# Fitting a helical minibinder to a bacterial ankyrin repeat protein

A surface that mixes oily and charged side chains poses two problems at once: a binder has to cover the nonpolar groups while leaving the charges with a partner or with access to water. The target here, a bacterial ankyrin repeat domain-containing protein, presented such a site, with methionine, leucine and tryptophan lying beside lysine and aspartate. All structures and outcomes below were computed rather than measured, so real binding may differ.

Target sequence: MSWNPFKKKVKSEIAKNSDNFDIVPLKPMNYSAMVILAWAKAIDGDLTLQDWLRDNGYKELYIAIFAIHLKDNARDWLIENGYAHLMAMIHAAESNDNAANWLLFHKFETLYHIARAIDYHDESWVWLRTYSTEDLFILAQSIKKVKDEIEDNHNDPHWIHRDF

Starting binder sequence: SVDADLRKKLIERLNDQFSKMKAFLARVATTGEKKEQAKEITKLIKSKIEKAIKIPDNTTFALNAVSILSDFIAVKDAVQ

Co-folded model of the target and the binder:
Amino acid sequence: MSWNPFKKKVKSEIAKNSDNFDIVPLKPMNYSAMVILAWAKAIDGDLTLQDWLRDNGYKELYIAIFAIHLKDNARDWLIENGYAHLMAMIHAAESNDNAANWLLFHKFETLYHIARAIDYHDESWVWLRTYSTEDLFILAQSIKKVKDEIEDNHNDPHWIHRDF
Amino acid sequence: SVDADLRKKLIERLNDQFSKMKAFLARVATTGEKKEQAKEITKLIKSKIEKAIKIPDNTTFALNAVSILSDFIAVKDAVQ
């Protein structure tokens, strides 16, 4: 049984996805360790650091918190505003193999390993500790904690109650 | 710079949470034993904040600051 690498029935969808990335260029994600650690605490639920991210030029990191909490408008915003790679990391962390493959194809190796570590792949935790930095390891732990809480509660009464 | 602004915000956050922790402990420490525990917790976390603020490297400072922010949550959970 051979796997079609082009996912045959979706040729126009593949072309569409290529056109989307050509039309909306991906923005660089060059964050200092301090910003990554603030983002990790904001993901943990620190509202003051959530507000700081929103107000200090890190709106995409603020919105990503809502995308992690399954908010469709946040997910759409990330894709539409040049953060499809950040959204792909969130999808890959949710066991989406197509998103994980997309991250590798486009050479987002660190995002790939963050997502895979969250999705219970121990080799990616080893990769982050070996080839990455402590701030990114802590970030992955914060996202995993939220993902695990969502899975434990199904219809989480502790869902994030703010909108952006 | 963004890192300087964020360092200032983290220091403000640490000081604010420390004040809130002290107020919380004053309300819940009703026995002599609990009052002594509150004093020891306050002394420990104050020392952590003072040491962290003196760290010149911003990344090392931020690692310590986020750890201390987590300590405030642990104190609230442990005493309730």
């Amino acid at each position: 049984m051979s796997w079609n690498p082009f996912k045959k029935k979706v040729k126009s969808e593949i072309a569409k996805n290529s056109d989307n990335f050509d039309i909306v260029p991906l923005k660089p994600m060059n964050y200092s360790a301090m910003v990554i650690l603030a983002w990790a605490k904001a993901i943990d639920g620190d509202l003051t650091l959530q507000d700081w991210l929103r107000d200090n030029g890190y709106k995409e990191l603020y919105i990503a918190i809502f995308a992690i909490h399954l908010k469709d408008n946040a997910r759409d915003w990330l894709i539409e505003n040049g953060y499809a790679h950040l959204m792909a990391m969130i999808h890959a962390a949710e066991s989406n193999d197509n998103a994980a493959n997309w991250l590798l194809f486009h050479k987002f190796e660190t995002l790939y390993h963050i997502a895979r570590a969250i999705d219970y792949h121990d080799e990616s935790w080893v990769w982050l500790r070996t080839y990455s930095t402590e701030d990114l390891f802590i970030l992955a732990q914060s996202i995993k904690k939220v993902k695990d809480e969502i899975e434990d509660n199904h219809n989480d009464p502790h869902w994030i109650h703010r909108d952006f | 710079s963004v890192d300087a602004d964020l360092r200032k915000k983290l220091i403000e956050r640490l000081n604010d949470q420390f004040s809130k922790m002290k107020a919380f402990l004053a309300r819940v420490a009703t026995t002599g034993e609990k009052k002594e525990q509150a004093k020891e917790i306050t002394k420990l976390i104050k020392s952590k904040i003072e040491k962290a603020i003196k760290i010149p490297d911003n990344t090392t400072f931020a690692l310590n600051a986020v750890s201390i922010l987590s300590d405030f949550i642990a104190v609230k959970d442990a005493v309730q």

The 80-residue binder met the target with its first and third helices. On helix 1, Leu6 and Leu10 covered nonpolar surface, and Arg13 formed a salt bridge with target Asp46. Helix 3 ran past target Met34, Leu37 and Lys41. Each trial altered the current lead, the best design up to that point, and was compared with it.

Trial 1. Leu6Val was predicted to weaken binding severely. The binder's leucine had nestled among target Met34, Val35, Ala38 and Trp52, and with valine the binder could not be placed reliably. Valine is one carbon shorter and branches next to the backbone, so it probably fell short of filling this pocket.

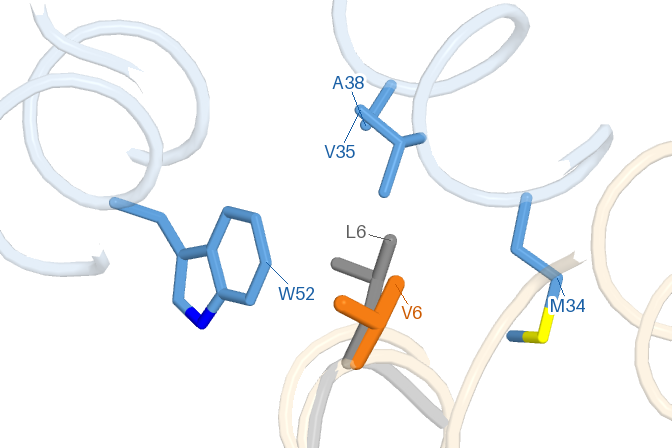
Leu6Val overlaid on the earlier pose, with the old side chain in gray, the new one in orange, and target Met34, Val35, Ala38 and Trp52 in blue. The close-ups each come from a single predicted structure, whose polar contacts are dashed; the description keeps to bonds found in a majority of the models.

Trial 2. Glu12Lys brought a large predicted loss. No dependable complex emerged, although this helix 1 glutamate had made no steady contact with the target. Reversing a charge can act at a distance, but the contacts did not explain the result.

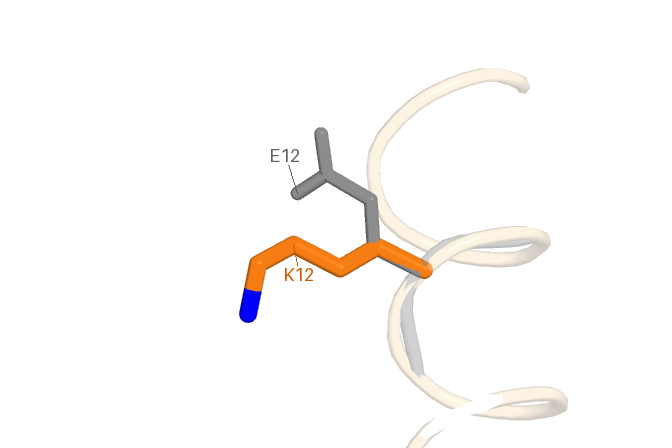
Glu12Lys overlaid on the earlier pose, with no target residue near enough to draw.

Trial 3. Val2Thr/Arg13Tyr/Thr59Val/Phe72Met was strongly disfavored by the calculation. The binder's position became uncertain. Tyrosine could not reproduce the salt bridge from Arg13 to target Asp46, and threonine added polarity where Val2 had touched target Trp52 and Tyr58. Either may have mattered, as may the two helix 3 substitutions.

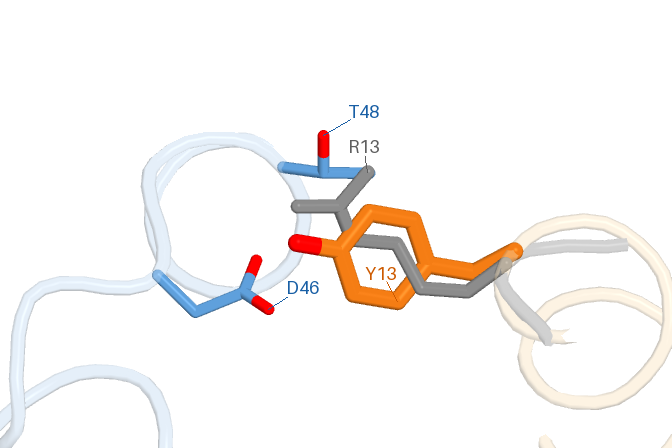
Arg13Tyr overlaid on the earlier pose, beside target Asp46 and Thr48.

Trial 4. Gln17Met produced a large predicted gain and became the current lead. Neither side chain at this helix 1 position touched the target steadily, so direct contacts offered no explanation. An indirect effect on the binder's own packing was one possibility.

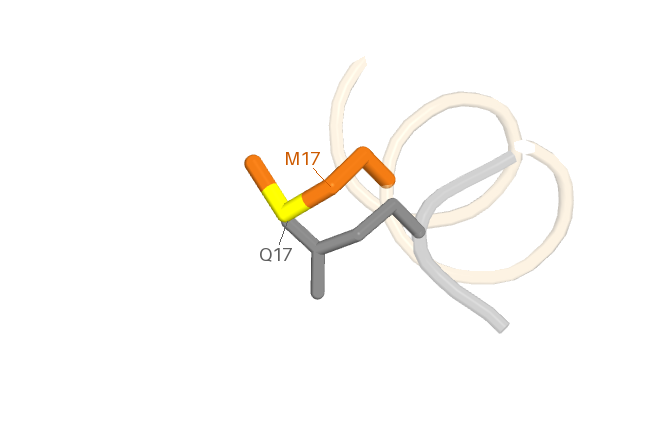
Gln17Met, with no target residue near enough to draw.

Trial 5. With Asp3Leu/Thr59Ile/Ala62Tyr/Val66Gln, predicted binding was sharply reduced, and no clear docking arrangement remained. Leucine could not keep the hydrogen bond from Asp3 to target Ser32. On helix 3, a bulky tyrosine replaced an alanine lying against target Met34, and polar glutamine replaced a valine resting on target Leu37 and Lys41. Crowding and mismatched polarity were both plausible causes.

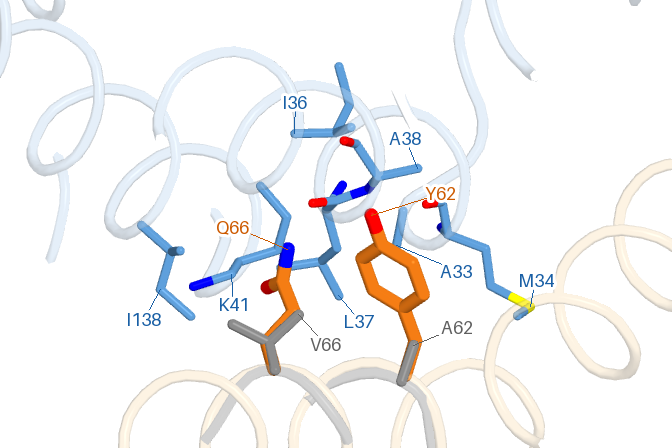
Val66Gln and Ala62Tyr overlaid on the earlier pose, with target residues including Met34, Leu37 and Lys41.

Trial 6. Lys9Leu/Arg13His/Leu63Tyr/Leu69Ala was predicted to strengthen binding, and all four substitutions were carried forward. On helix 3, Tyr63 kept leucine's contacts with target Leu37 and Glu134, reached Asp135 and Ile138, and hydrogen-bonded to the Asp135 backbone. His13 replaced the salt bridge to target Asp46 with a hydrogen bond, and Leu9 added contact with target Thr48. Ala69 only grazed target Lys41, and binder Phe61 left target Met34. The added contacts apparently outweighed those lost, though no single substitution could be credited.

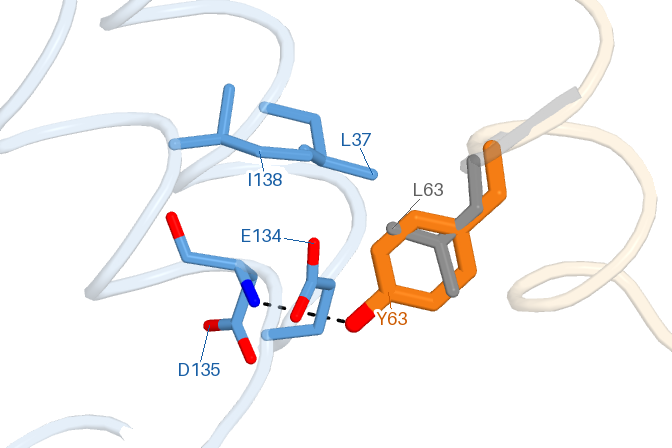
Leu63Tyr with target Leu37, Glu134, Asp135 and Ile138.

Trial 7. Leu9Lys/Ala69Leu/Ser70Asp improved predicted binding and became the current lead. Two substitutions restored starting residues, while Asp70 formed a salt bridge with target Lys41, which serine had only brushed in the previous lead. This pairing may have helped despite the nearby negative charge of target Asp44. Elsewhere, binder Lys20 paired with target Asp163, Phe24 met the target's terminal Phe164, and Phe61 returned to target Met34, while Val2 lost touch with target Trp52.

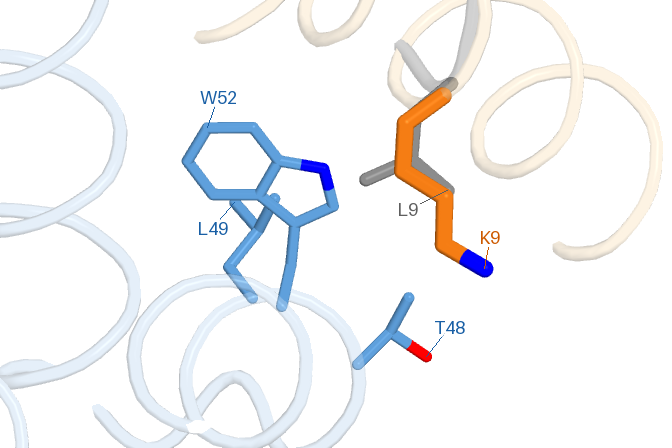
Leu9Lys with target Thr48, Leu49 and Trp52.

Trial 8. Arg7Trp/Lys20Val/Phe72Ile/Lys76Asn was predicted to be harmful. In the current lead, Lys20, Phe72 and Lys76 all lay against target Phe164, and both lysines made polar contacts with target Asp163. Their replacements kept none of these, and binder Met17, Met21 and Phe24 also lost Phe164. Position 7 remained marginal, so release of the target's tail was the likeliest cause.

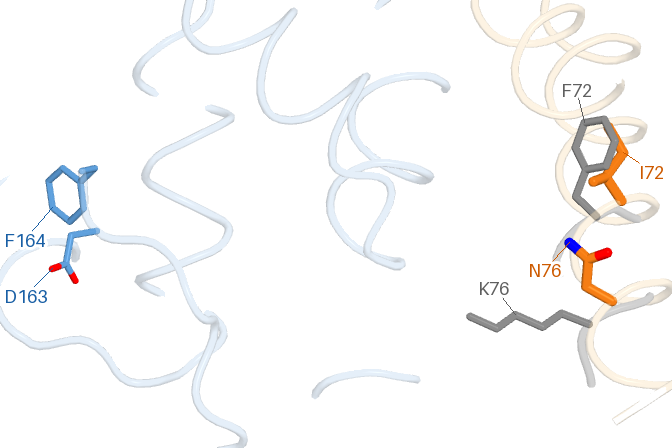
Lys76Asn and Phe72Ile with target Asp163 and Phe164.

Trial 9. Phe72Tyr left predicted binding essentially unchanged and was not kept. With its added hydroxyl, the ring no longer sat steadily on target Phe164, and binder Lys20 and Met21 also lost their hold on the tail. Some of the contacts there therefore seemed dispensable.

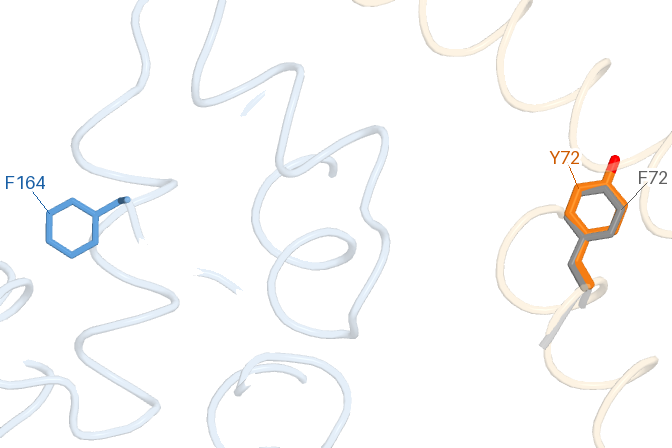
Phe72Tyr with target Phe164.

Trial 10. Asn15Tyr/Met17Gln/Tyr63Leu/Phe72Met was predicted to be harmless, with no clear gain, so the current lead stayed. Leu63 gave up target Asp135 and Ile138, while Gln17 hydrogen-bonded to the backbone of target Phe164 and Met72 stayed against that residue. Position 15 made no steady contact. Gains and losses may have cancelled, and the advantage of methionine over glutamine in trial 4 may have depended on the surrounding sequence.

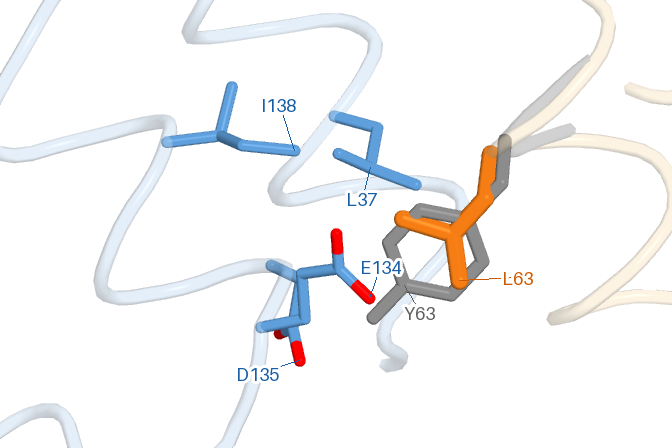
Tyr63Leu with target Leu37, Glu134, Asp135 and Ile138.

Trial 11. The calculation heavily disfavored Asp3Ser/Asp5Ser/Leu6Val. It gave no trustworthy placement for the binder. Asp3 had hydrogen-bonded to target Ser32, whereas Asp5 had only skimmed target Trp52. Given trial 1, valine in the Leu6 pocket could have been enough to cause the loss, leaving the serines' effect unknown.

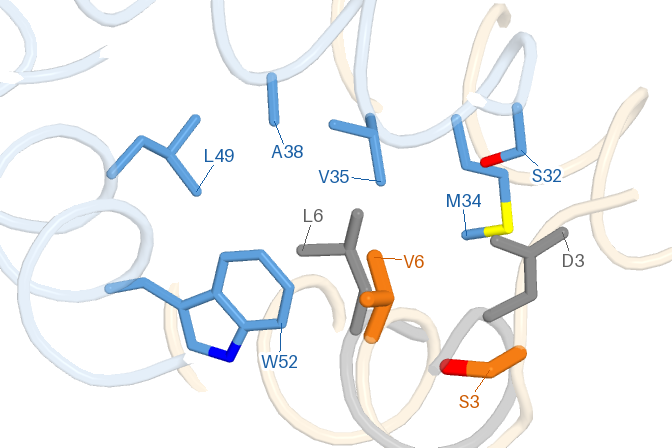
Leu6Val and Asp3Ser overlaid on the earlier pose, with target residues including Ser32, Met34 and Trp52.

Trial 12. Lys20Val/Phe24Arg/Asn58Ala/Ile73Trp was about neutral for predicted binding and was not adopted. Ala58 still touched target Met34, but the other three new residues made no steady contacts. Binder Met21 and Phe72 also came away from target Phe164. Unlike in trial 8, Met17 and Lys76 remained against it, which suggested that a partial hold on the tail could suffice.

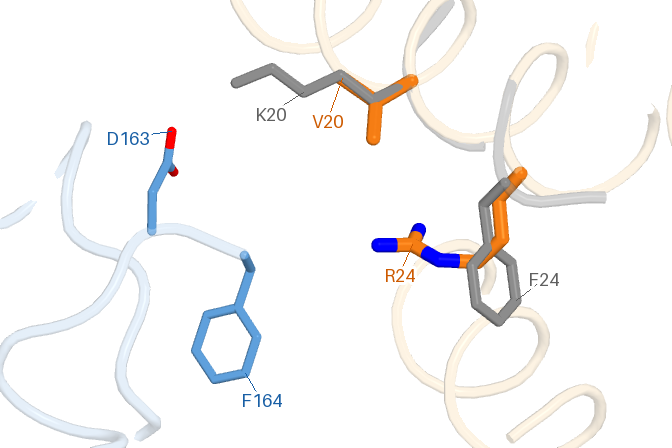
Lys20Val and Phe24Arg with target Asp163 and Phe164.

Trial 13. Asn58Glu/Tyr63Phe/Asp70Tyr gave a predicted loss. Phe63 preserved tyrosine's packing but lacked its hydrogen bond to target Asp135, and Tyr70 lay against target Lys41 and Asp44 without a salt bridge. Glu58 kept contact with target Met34, while several tail contacts disappeared. Because trial 10 had tolerated losing the same hydrogen bond, the missing Asp70 charge was the stronger suspect, though it was not tested alone.

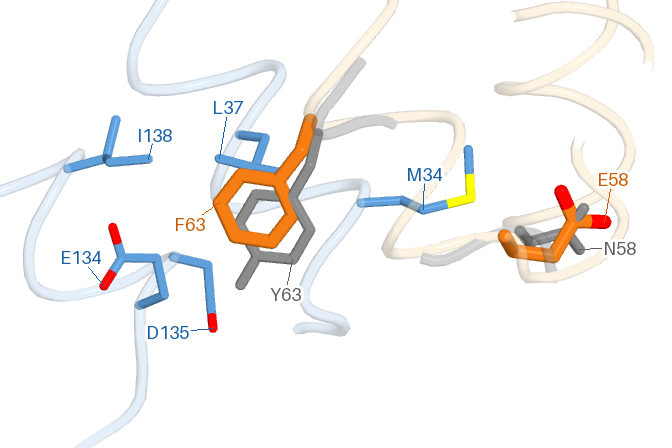
Tyr63Phe and Asn58Glu with target Met34, Leu37, Glu134, Asp135 and Ile138.

Trial 14. After Met17Leu/Thr42Glu/Tyr63Leu/Phe72Met, predicted binding was roughly unchanged, and the current lead stood. Leu17 and Met72 both maintained contact with target Phe164, consistent with that ring accepting various nonpolar neighbors. Leu63 again covered less of the target than tyrosine, and Glu42 on helix 2 stayed out of the interface.

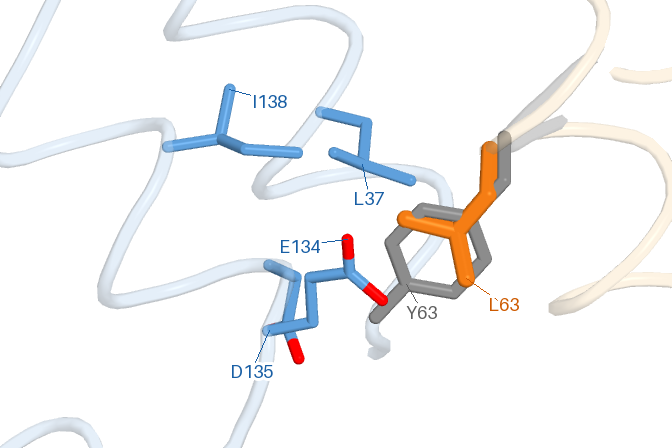
Tyr63Leu beside target Leu37, Glu134, Asp135 and Ile138.

Trial 15. Leu6Thr was predicted to be very harmful. As with valine, the binder had no well-defined position on the target. Threonine shares valine's short, branched shape and adds a hydroxyl, probably a poor match for the nonpolar pocket around target Met34 and Trp52. Both residues also suit helices less well than leucine does.

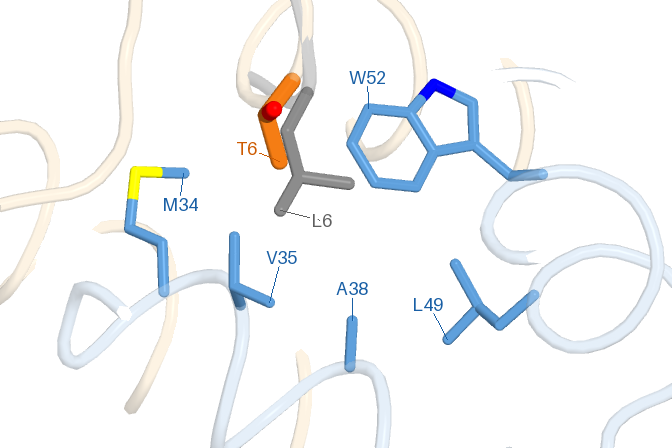
Leu6Thr overlaid on the earlier pose, with target Met34, Val35, Ala38, Leu49 and Trp52.

The best design overall came from trial 7 and differed from the start by Arg13His/Gln17Met/Leu63Tyr/Ser70Asp. Its predicted binding was greatly improved, and its interface was modelled with confidence.

Final binder sequence: SVDADLRKKLIEHLNDMFSKMKAFLARVATTGEKKEQAKEITKLIKSKIEKAIKIPDNTTFAYNAVSILDDFIAVKDAVQ

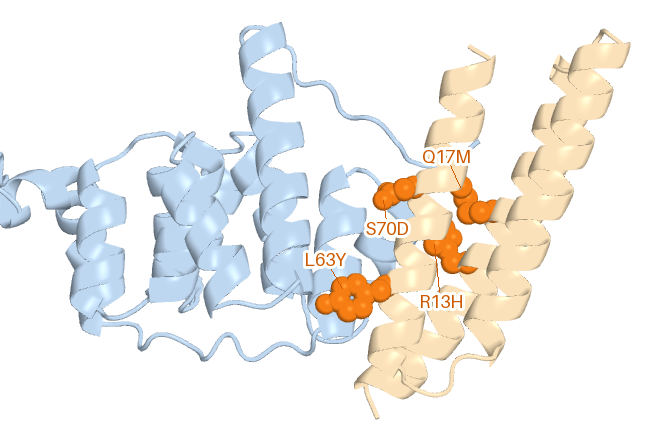
The final complex, with the target in pale blue, the binder in pale orange and the side chains that differ from the start as orange spheres.

Against this target, the predictions most clearly favored leucine at binder position 6, seated among target Met34, Val35, Ala38 and Trp52. The favored combinations also gave the target's charges polar partners, His13 for Asp46 and Asp70 for Lys41, and retained compact nonpolar residues at binder positions 62 and 66. Tyrosine at 63 and methionine at 17 belonged to the best design, although alternatives were tolerated alongside other substitutions. Target Phe164 appeared to need some cover from nonpolar groups, supplied by binder positions 17, 20, 21, 24, 72 and 76, without requiring all of them.

The predictions disfavored valine or threonine at binder position 6 and lysine in place of Glu12. Less certainly, since the evidence came from combined substitutions, they argued against removing the charge at 70, putting bulk at 62 or polarity at 66, and letting go of the target's tail so far that Phe164 lost its cover.